The surface this binder covers on ribonuclease H from Hyphomicrobiales is the edge of a beta sheet, together with the sheet's face and the helices alongside it. The binder is a 64-residue minibinder that lays its second strand along that edge and its second helix across the face.

The target sequence: MTDAPAIYEAWSDGSCLGNPGPGGFAAVVLHPDTRADIAVVVGGEPRTTNQRMEMTAAARAIAATPPGARIVVHTDSKYVVDGMTKWTRGWARSGWKKQDGAPVANLDLWQELVSVCSGRFVSWIHVRGHVGIDLNERVDRLANTEARRMEATSVAASSKPGAAKLATPVRAARRWINTKP

The starting binder: MKRFIEISDEELEKHGLKADSLYVNIDGGQVSFDSDKLTEEEKIKASEILFDLIEAYQKYKKKQ

Structure prediction before any mutation:
């Protein structure tokens, strides 16, 4: 096999200002040949957890690739890596339930992650957070910016009746894509 | 019962993989490395090789 399909590189991160609290996520997907951004996906939620933002970031990174893609996903979230590689198979077989019959934590996002991975080939690379890797620092800054934007939105909504009409969609991703062919 | 194949360190080293642990979900097409010994480029190349192997195995299974 000498002409393997191209591999997309993705970098993902989540940030949360409290647990629970305002959070943000970011994903950057690189063109396999040119390494130009083919997607930059950001968004946030006013009340969430760091784990949920990390999971959302990874899911949006994978979803931004073509169907059937081969992708390497970088994350500093051991939770995401362990879940996708160790836990979700067992949970799927047991109906996504804990021993006491309650749903596993973050079930909605685990199911989303399984769904976007379906039909794709995904390699998980755990990035240690103290390493000065430019792309990991980039997604960290993007996610933190979104978390702080959600913090400002949440404070305004809770302190001013009627201001809730200005609330931006939660989990909405804003994208800008470098379209250089 | 062998739905998960444990790959020995010796076998990994034959292919230039010096990971402390390697997780492979063949049916799901997923791979994970837990290694400080591989560079970023080496991890990407190893992923490419493993994707080829996983795909070949999945095609074999579909023909049974």
């Amino acid at each position: 096999m000498t002409d393997a399909p191209a591999i997309y590189e993705a970098w993902s991160d989540g940030s949360c200002l409290g647990n629970p609290g305002p959070g943000g996520f970011a994903a950057v997907v690189l063109h396999p040949d040119t390494r130009a951004d083919i997607a930059v996906v950001v968004g946030g939620e006013p009340r969430t957890t760091n784990q949920r933002m990390e999971m959302t970031a990874a899911a949006r990174a994978i979803a931004a690739t073509p169907p059937g893609a081969r992708i390497v996903v970088h994350t500093d979230s051991k939770y995401v890596v362990d879940g996708m590689t160790k836990w979700t198979r067992g949970w799927a077989r047991s109906g996504w339930k804990k021993q006491d019959g309650a749903p596993v934590a973050n079930l909605d996002l685990w199911q989303e992650l399984v769904s976007v991975c379906s039909g794709r080939f995904v390699s998980w690379i755990h990035v240690r957070g103290h390493v000065g890797i430019d792309l990991n620092e980039r997604v960290d800054r993007l996610a933190n910016t979104e978390a702080r934007r959600m913090e400002a939105t949440s404070v305004a909504a809770s302190s001013k009746p009627g201001a809730a009409k200005l609330a931006t969609p939660v989990r909405a991703a804003r994208r800008w894509i470098n379209t250089k062919p | 019962m062998k739905r998960f194949i444990e790959i020995s360190d010796e076998e990994l080293e034959k292919h230039g993989l010096k990971a402390d642990s390697l997780y492979v979900n063949i049916d799901g097409g997923q791979v994970s490395f837990d290694s400080d010994k591989l560079t970023e480029e080496e991890k990407i190349k190893a992923s490419e090789i493993l994707f080829d192997l996983i795909e070949a195995y999945q095609k074999y299974k579909k023909k049974q």

All structures and binding effects here are computed, not measured. Each trial makes one or more replacements in the reference, the best binder so far, and is compared with it.

Q: Relative to the starting binder, would G29K/V31I/S35E be expected to raise or lower binding?

A: Lower it sharply, most likely. Binder G29 and V31 pair their backbones with target V122, and V31 also with W124, while binder S35 has no steady partner. The variant cannot be placed reliably. Lysine may crowd the strand pairing where glycine fits, but this trial does not isolate it.

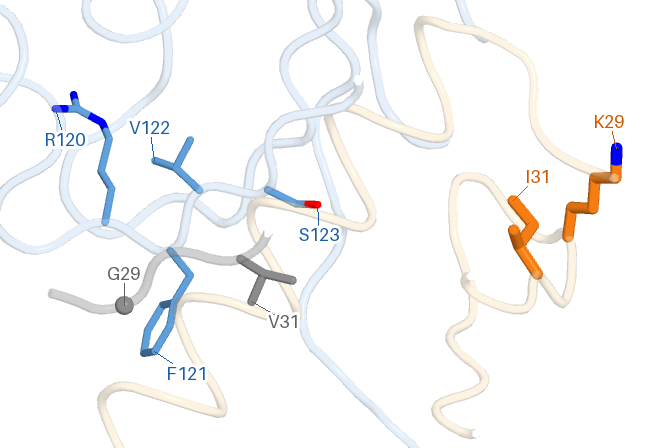
V31I and G29K overlaid on the reference pose near target R120 to S123, with old side chains gray, new ones orange and target residues blue. Only one of the repeated predictions is pictured each time, with dashes for its possible hydrogen bonds; some don't hold up in repeat predictions, and the text doesn't count them.

Q: Would Q30A be expected to compromise the binder's hold on the target?

A: Yes, it likely would. Binder Q30, in the pairing strand, hydrogen bonds to target W124, whereas alanine only grazes target V122. The methyl group is presumably too short to fill the space, and it cannot hydrogen bond.

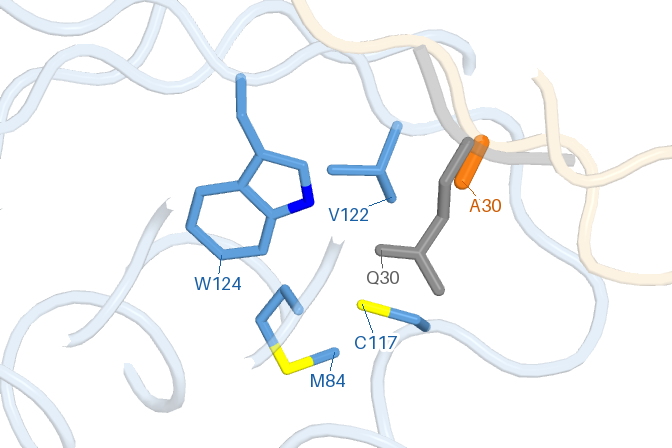
Q30A among target M84, C117, V122 and W124.

Q: How does S47T look for binding?

A: Unremarkable, with predicted binding about the same. In the binder's second helix, threonine keeps serine's hydrogen bond to target S123 and adds packing against target V72 and S123. Binder I44 also reaches V72. The extra contacts bring no clear gain, so serine stays.

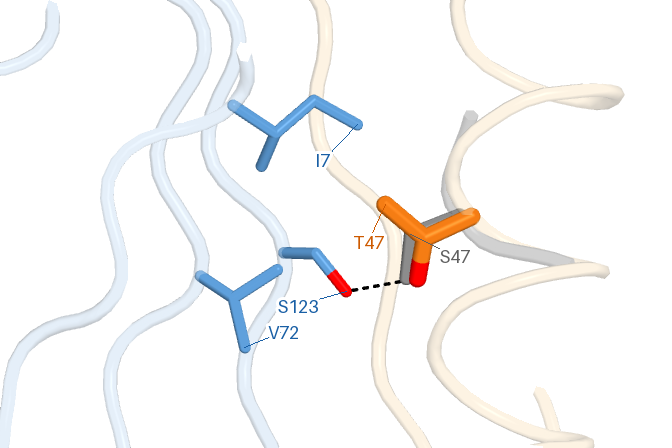
S47T beside target I7, V72 and S123.

Q: Is G29F/K43Q/F51V predicted to raise binding?

A: It isn't; predicted binding falls steeply. In the reference helix, K43 rests on target I125, and F51 nestles among target I7, R70 and F121 to S123. No dependable pose emerges for the variant. Valine may underfill that patch, or a ring at binder position 29 may obstruct the backbone bond to target V122.

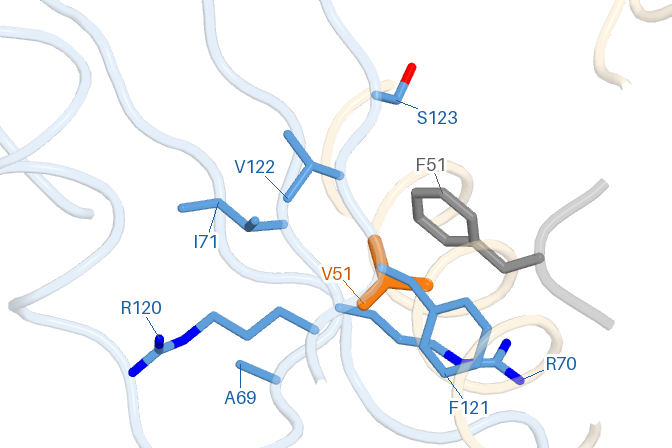
F51V overlaid on the reference pose, near target R70, I71 and F121 to S123.

Q: Is Y23Q/F33L/F51M likely to hurt the interaction?

A: Yes, it likely hurts. In the binder's first strand, Q23 still touches target K86 but loses tyrosine's hydrogen bond to it. Binder M51 keeps most of phenylalanine's contacts but lets go of target I7. These losses may outweigh the binder's gains: a backbone bond from L33 to target W124, and Q30 packing against target M84.

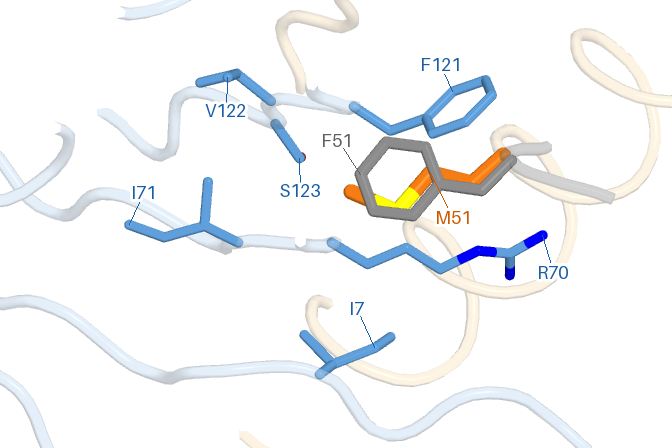
F51M among target I7, R70, I71 and F121 to S123.

Q: Would F4L be expected to raise or lower binding?

A: Neither; it would likely leave binding unchanged. This binder loop position only brushes target R89 as phenylalanine, and T85 and R89 as leucine, so little seems to depend on the ring. The reference stands.

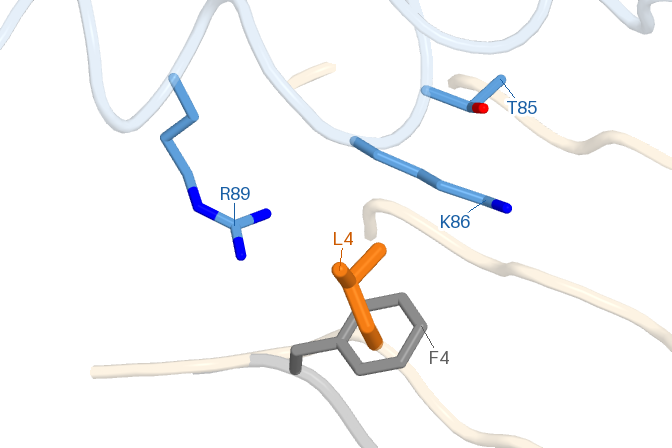
F4L near target T85, K86 and R89, with the old binder overlaid on the new pose.

Q: Would E55S be expected to compromise the binder's hold?

A: Unlikely; the hold would probably tighten. This helix position gives up its salt bridge to target R70 but still meets target F121. Elsewhere, binder S32 trades packing against target T85 for a hydrogen bond to the target W124 backbone, and binder K18 nears the like-charged target R128. These contacts do not readily explain the gain. E55S joins the reference.

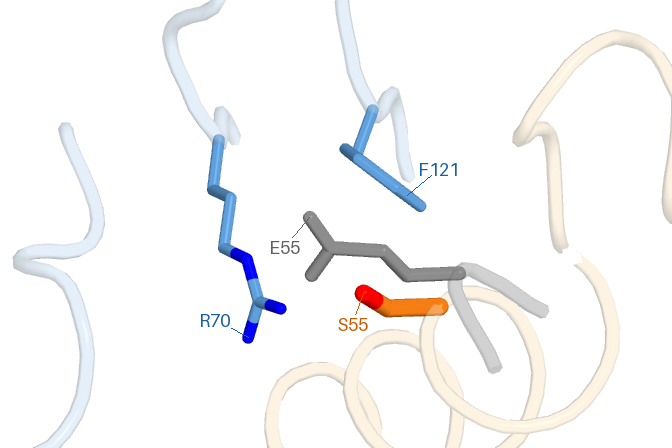
E55S beside target R70 and F121.

Q: How does E40D/F51Q/D52E look for binding?

A: Very poor; predicted binding deteriorates badly. Along the reference helix, E40 hydrogen bonds to target H74, F51 covers the patch around target F121, and D52 forms a salt bridge with target R70. The variant has no trustworthy placement. Both acidic swaps preserve charge, which makes trading an aromatic ring for a polar amide the leading suspect.

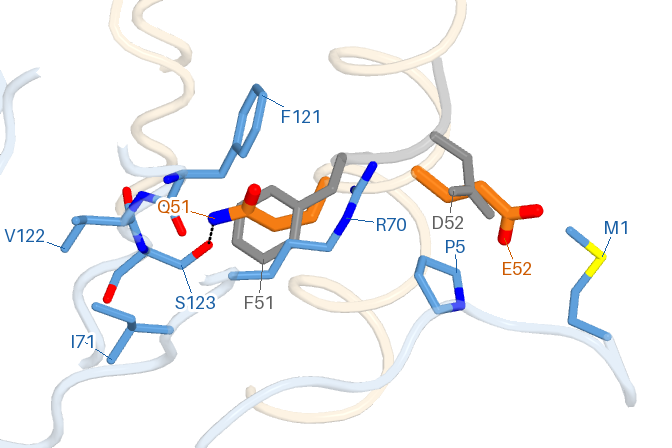
F51Q and D52E near target R70, I71 and F121 to S123.

Q: Is N25D/F33S/D34L expected to raise binding?

A: No, it is predicted to lower it greatly. In the reference, binder N25 lies against target R89, F33 against target I125, and D34 forms a salt bridge with target R128. The variant docks differently, with its D25 at target F121 to S123 and its S33 and L34 by target R89. Losing both a hydrophobic contact and a charge pair may undermine the original arrangement.

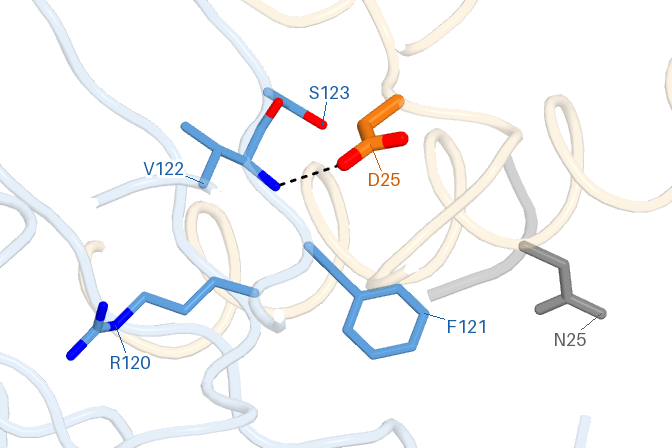
N25D near target R120 to S123, with the old binder overlaid on the new pose.

Q: Is S35E/E40Y/D52P likely to hurt the interaction?

A: No, it is predicted to help. In the binder loop, E35 reaches a hydrogen bond with target H126, where serine had no steady contact. In the helix, Y40 keeps the hydrogen bond to target H74, adds packing against H74 and I125, and removes a negative charge from beside target E9. Binder P52 loses the salt bridge to target R70. Relieved repulsion and broader packing plausibly contribute, and all three replacements enter the reference.

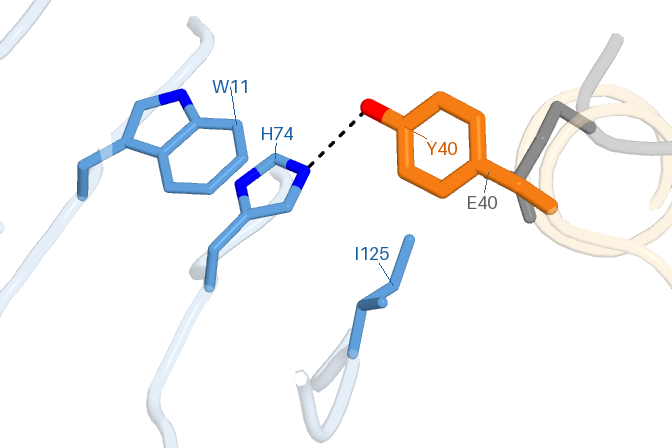
E40Y near target W11, H74 and I125, with the old binder overlaid on the new pose.

Q: Relative to this reference, would I5S/G29K/E48A be expected to raise or lower binding?

A: Lower it a great deal, most likely. Binder I5 has no steady target contact, E48 leans on target I7, and G29 pairs with target V122. No convincing complex is predicted. Every variant that replaces G29 has fared this way, suggesting little room for a large side chain, although other replacements always came along.

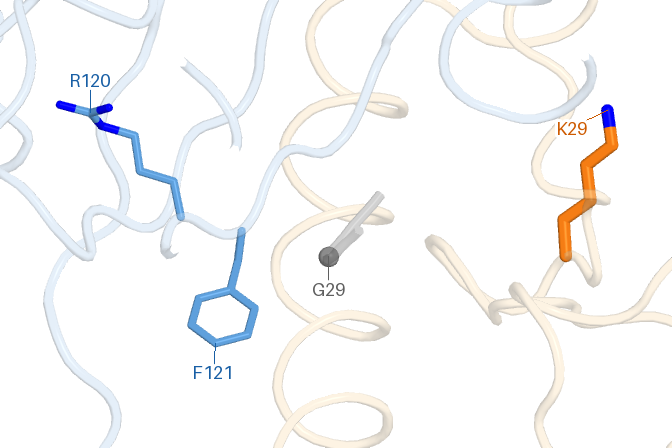
G29K overlaid on the reference pose beside target R120 and F121.

Q: Would V31I alone be expected to compromise the hold?

A: Unlikely; the hold probably stays the same. Isoleucine, like valine, is branched in a way that suits strands, and it keeps the backbone bonds to target V122 and W124 and the packing against S123. This points to the other replacements as the likelier trouble in the first trial. Valine stays.

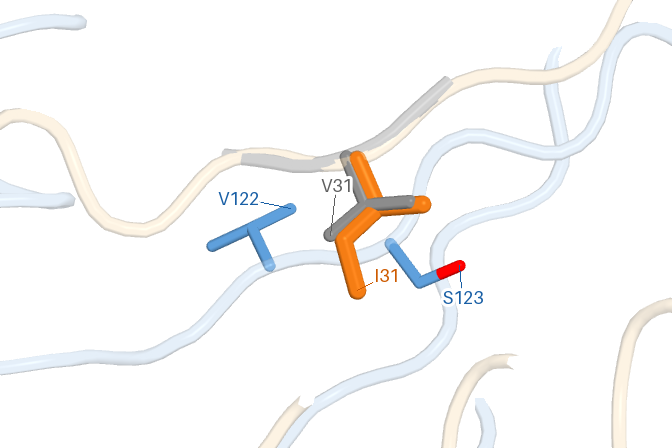
V31I beside target V122 and S123.

Q: How does Y40Q look for binding?

A: Poor; modelled binding deteriorates. Glutamine still hydrogen bonds to target H74 but loses the ring's packing against H74 and I125, and binder I44 slips off target V72. Since glutamine is also neutral, tyrosine's value seems to go beyond removing a charge to the surface it covers.

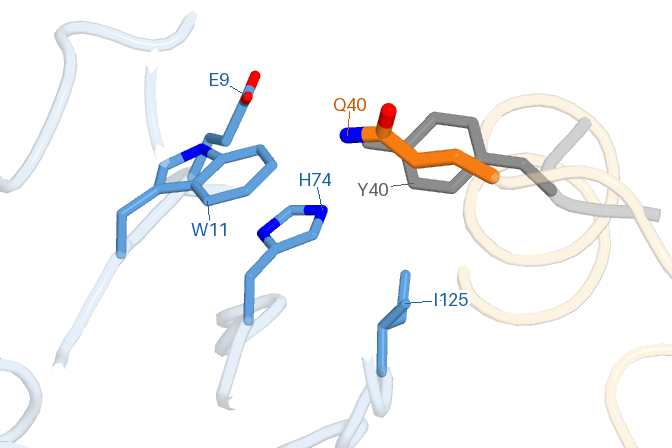
Y40Q among target E9, W11, H74 and I125.

Q: Is V31I/P52S/Q58R expected to raise binding?

A: It isn't; predicted binding drops heavily. Binder I31 preserves the strand pairing. In the helix, S52 hydrogen bonds to target R70 and R58 settles against target F121, where both predecessors made only glancing contact. The contacts do not explain the loss, though the neutral result for V31I alone casts suspicion on the helix replacements.

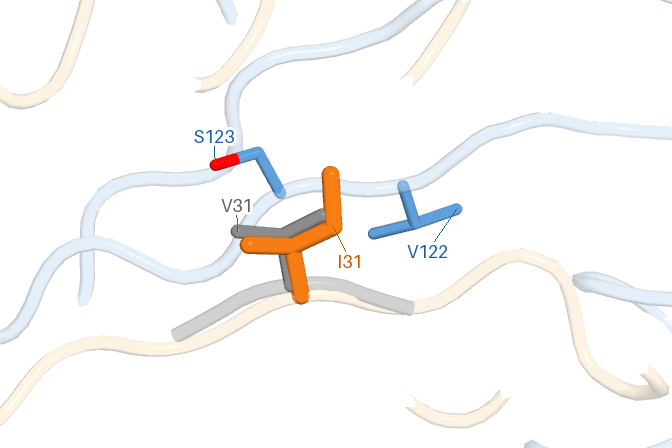
V31I next to target V122 and S123.

Q: Is Y23W/E35R/E48D likely to hurt the interaction?

A: Yes, it likely hurts severely. The reference sets Y23 against target K86, E35 against target H126 and E48 against target I7, while the variant's position is uncertain. Arginine may be unwelcome near target R128, but the bulkier tryptophan or shorter aspartate could also be responsible.

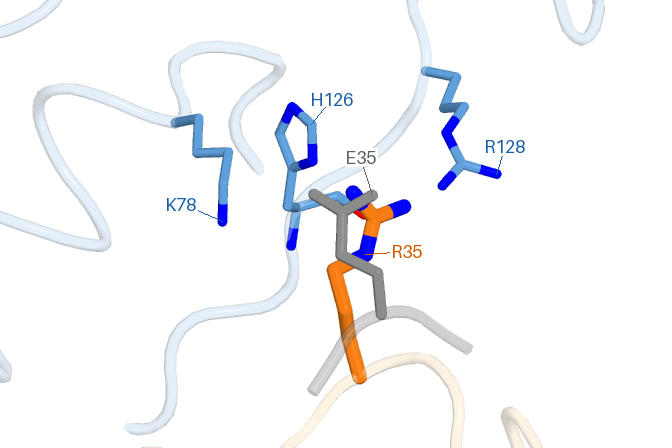
E35R overlaid on the reference pose near target K78, H126 and R128.

Q: Would Q30V/S32Y/F33I be expected to raise or lower binding?

A: Lower it drastically, most likely. All three sit in the binder's pairing strand. Q30 touches target C117 and hydrogen bonds to W124, S32 hydrogen bonds to target T85, and F33 skims the target's sheet edge. With no reliable pose for the variant, one guess is that valine forfeits a polar contact while tyrosine crowds the target helix.

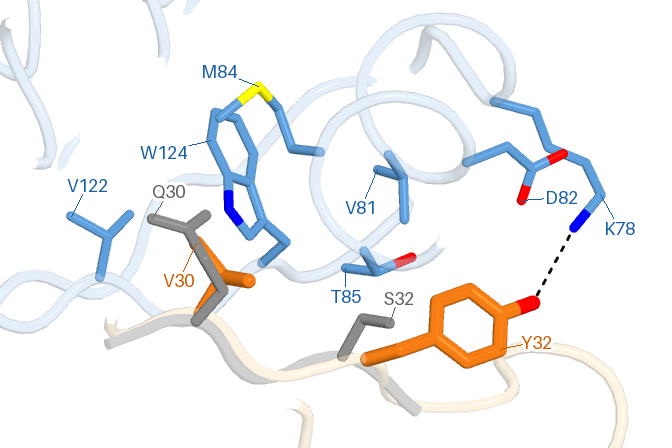
Q30V and S32Y near target V81, M84, T85, V122 and W124.

Q: How does Y23F/N25S/P52A look for binding?

A: Very poor, with a large predicted loss. Binder position 23 moves from target K86 to R89. The faint contacts of position 25 shift from target M84 and R89 to F121, and those of position 52 from target R70 to P5. This hints that the binder has slid, though no single replacement can be blamed.

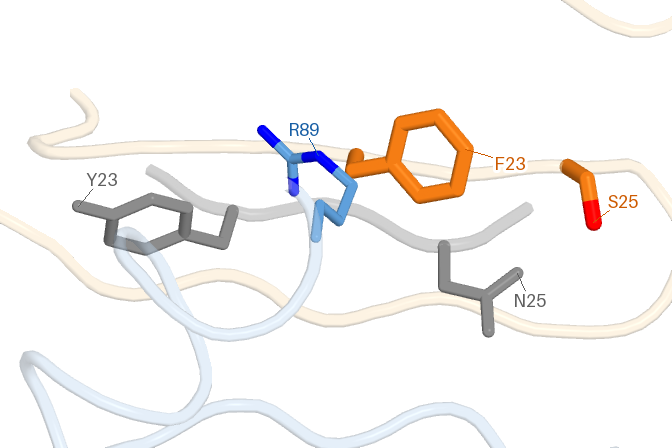
Y23F and N25S near target R89, with the old binder overlaid on the new pose.

Q: Is S55E expected to raise binding?

A: It isn't; predicted binding is about flat. Glutamate restores the salt bridge to target R70 and keeps contact with F121. Binder P52 now rests against R70, while binder Q30 loses target C117. Serine's earlier advantage therefore seems to depend on its surroundings, and the salt bridge brings no evident net benefit in either setting. Serine stays.

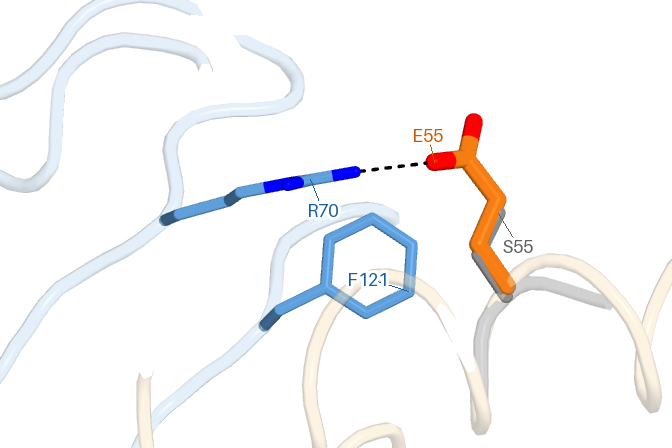
S55E beside target R70 and F121.

The best design overall carries S35E/E40Y/D52P/E55S. It has a confidently modelled interface and is predicted to bind better than the start.

Its sequence: MKRFIEISDEELEKHGLKADSLYVNIDGGQVSFDEDKLTYEEKIKASEILFPLISAYQKYKKKQ

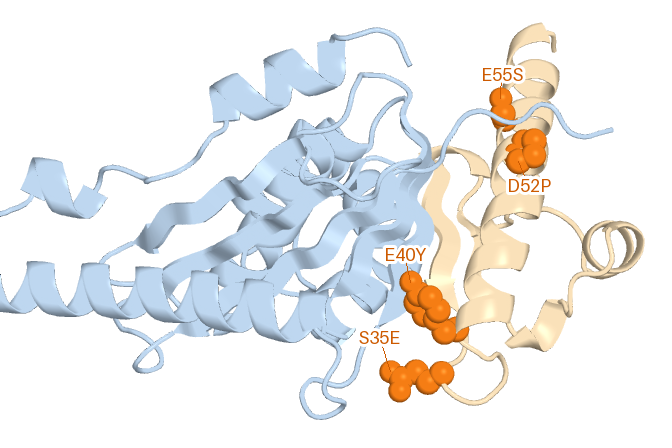
The final complex, with the target pale blue, the binder pale orange and side chains that differ from the start as orange spheres.

The predictions favor a binder that extends the target's sheet, pairing the backbones of positions 29 and 31 with target V122 and W124. That strand does best with glycine at 29, valine or isoleucine at 31, and glutamine at 30 to reach target W124. Nearby, the best design keeps a small polar serine at 32 against target T85 and tyrosine at 23 against target K86.

On the binder's helix, they favor two aromatic anchors: Y40 over target H74 and I125, and F51 in the patch around target F121. Only Y40 was tested by a single replacement. Serine or threonine at 47 serves target S123, while binder E35 and P52 belong to a favored combination without proven individual merit. Salt bridges to target R70 appear dispensable.

The changes to avoid, mostly inferred from combined replacements, are bulk at binder positions 29 and 32, smaller or nonaromatic side chains at the anchors, loss of glutamine at 30, and positive charge at 35 near target R128.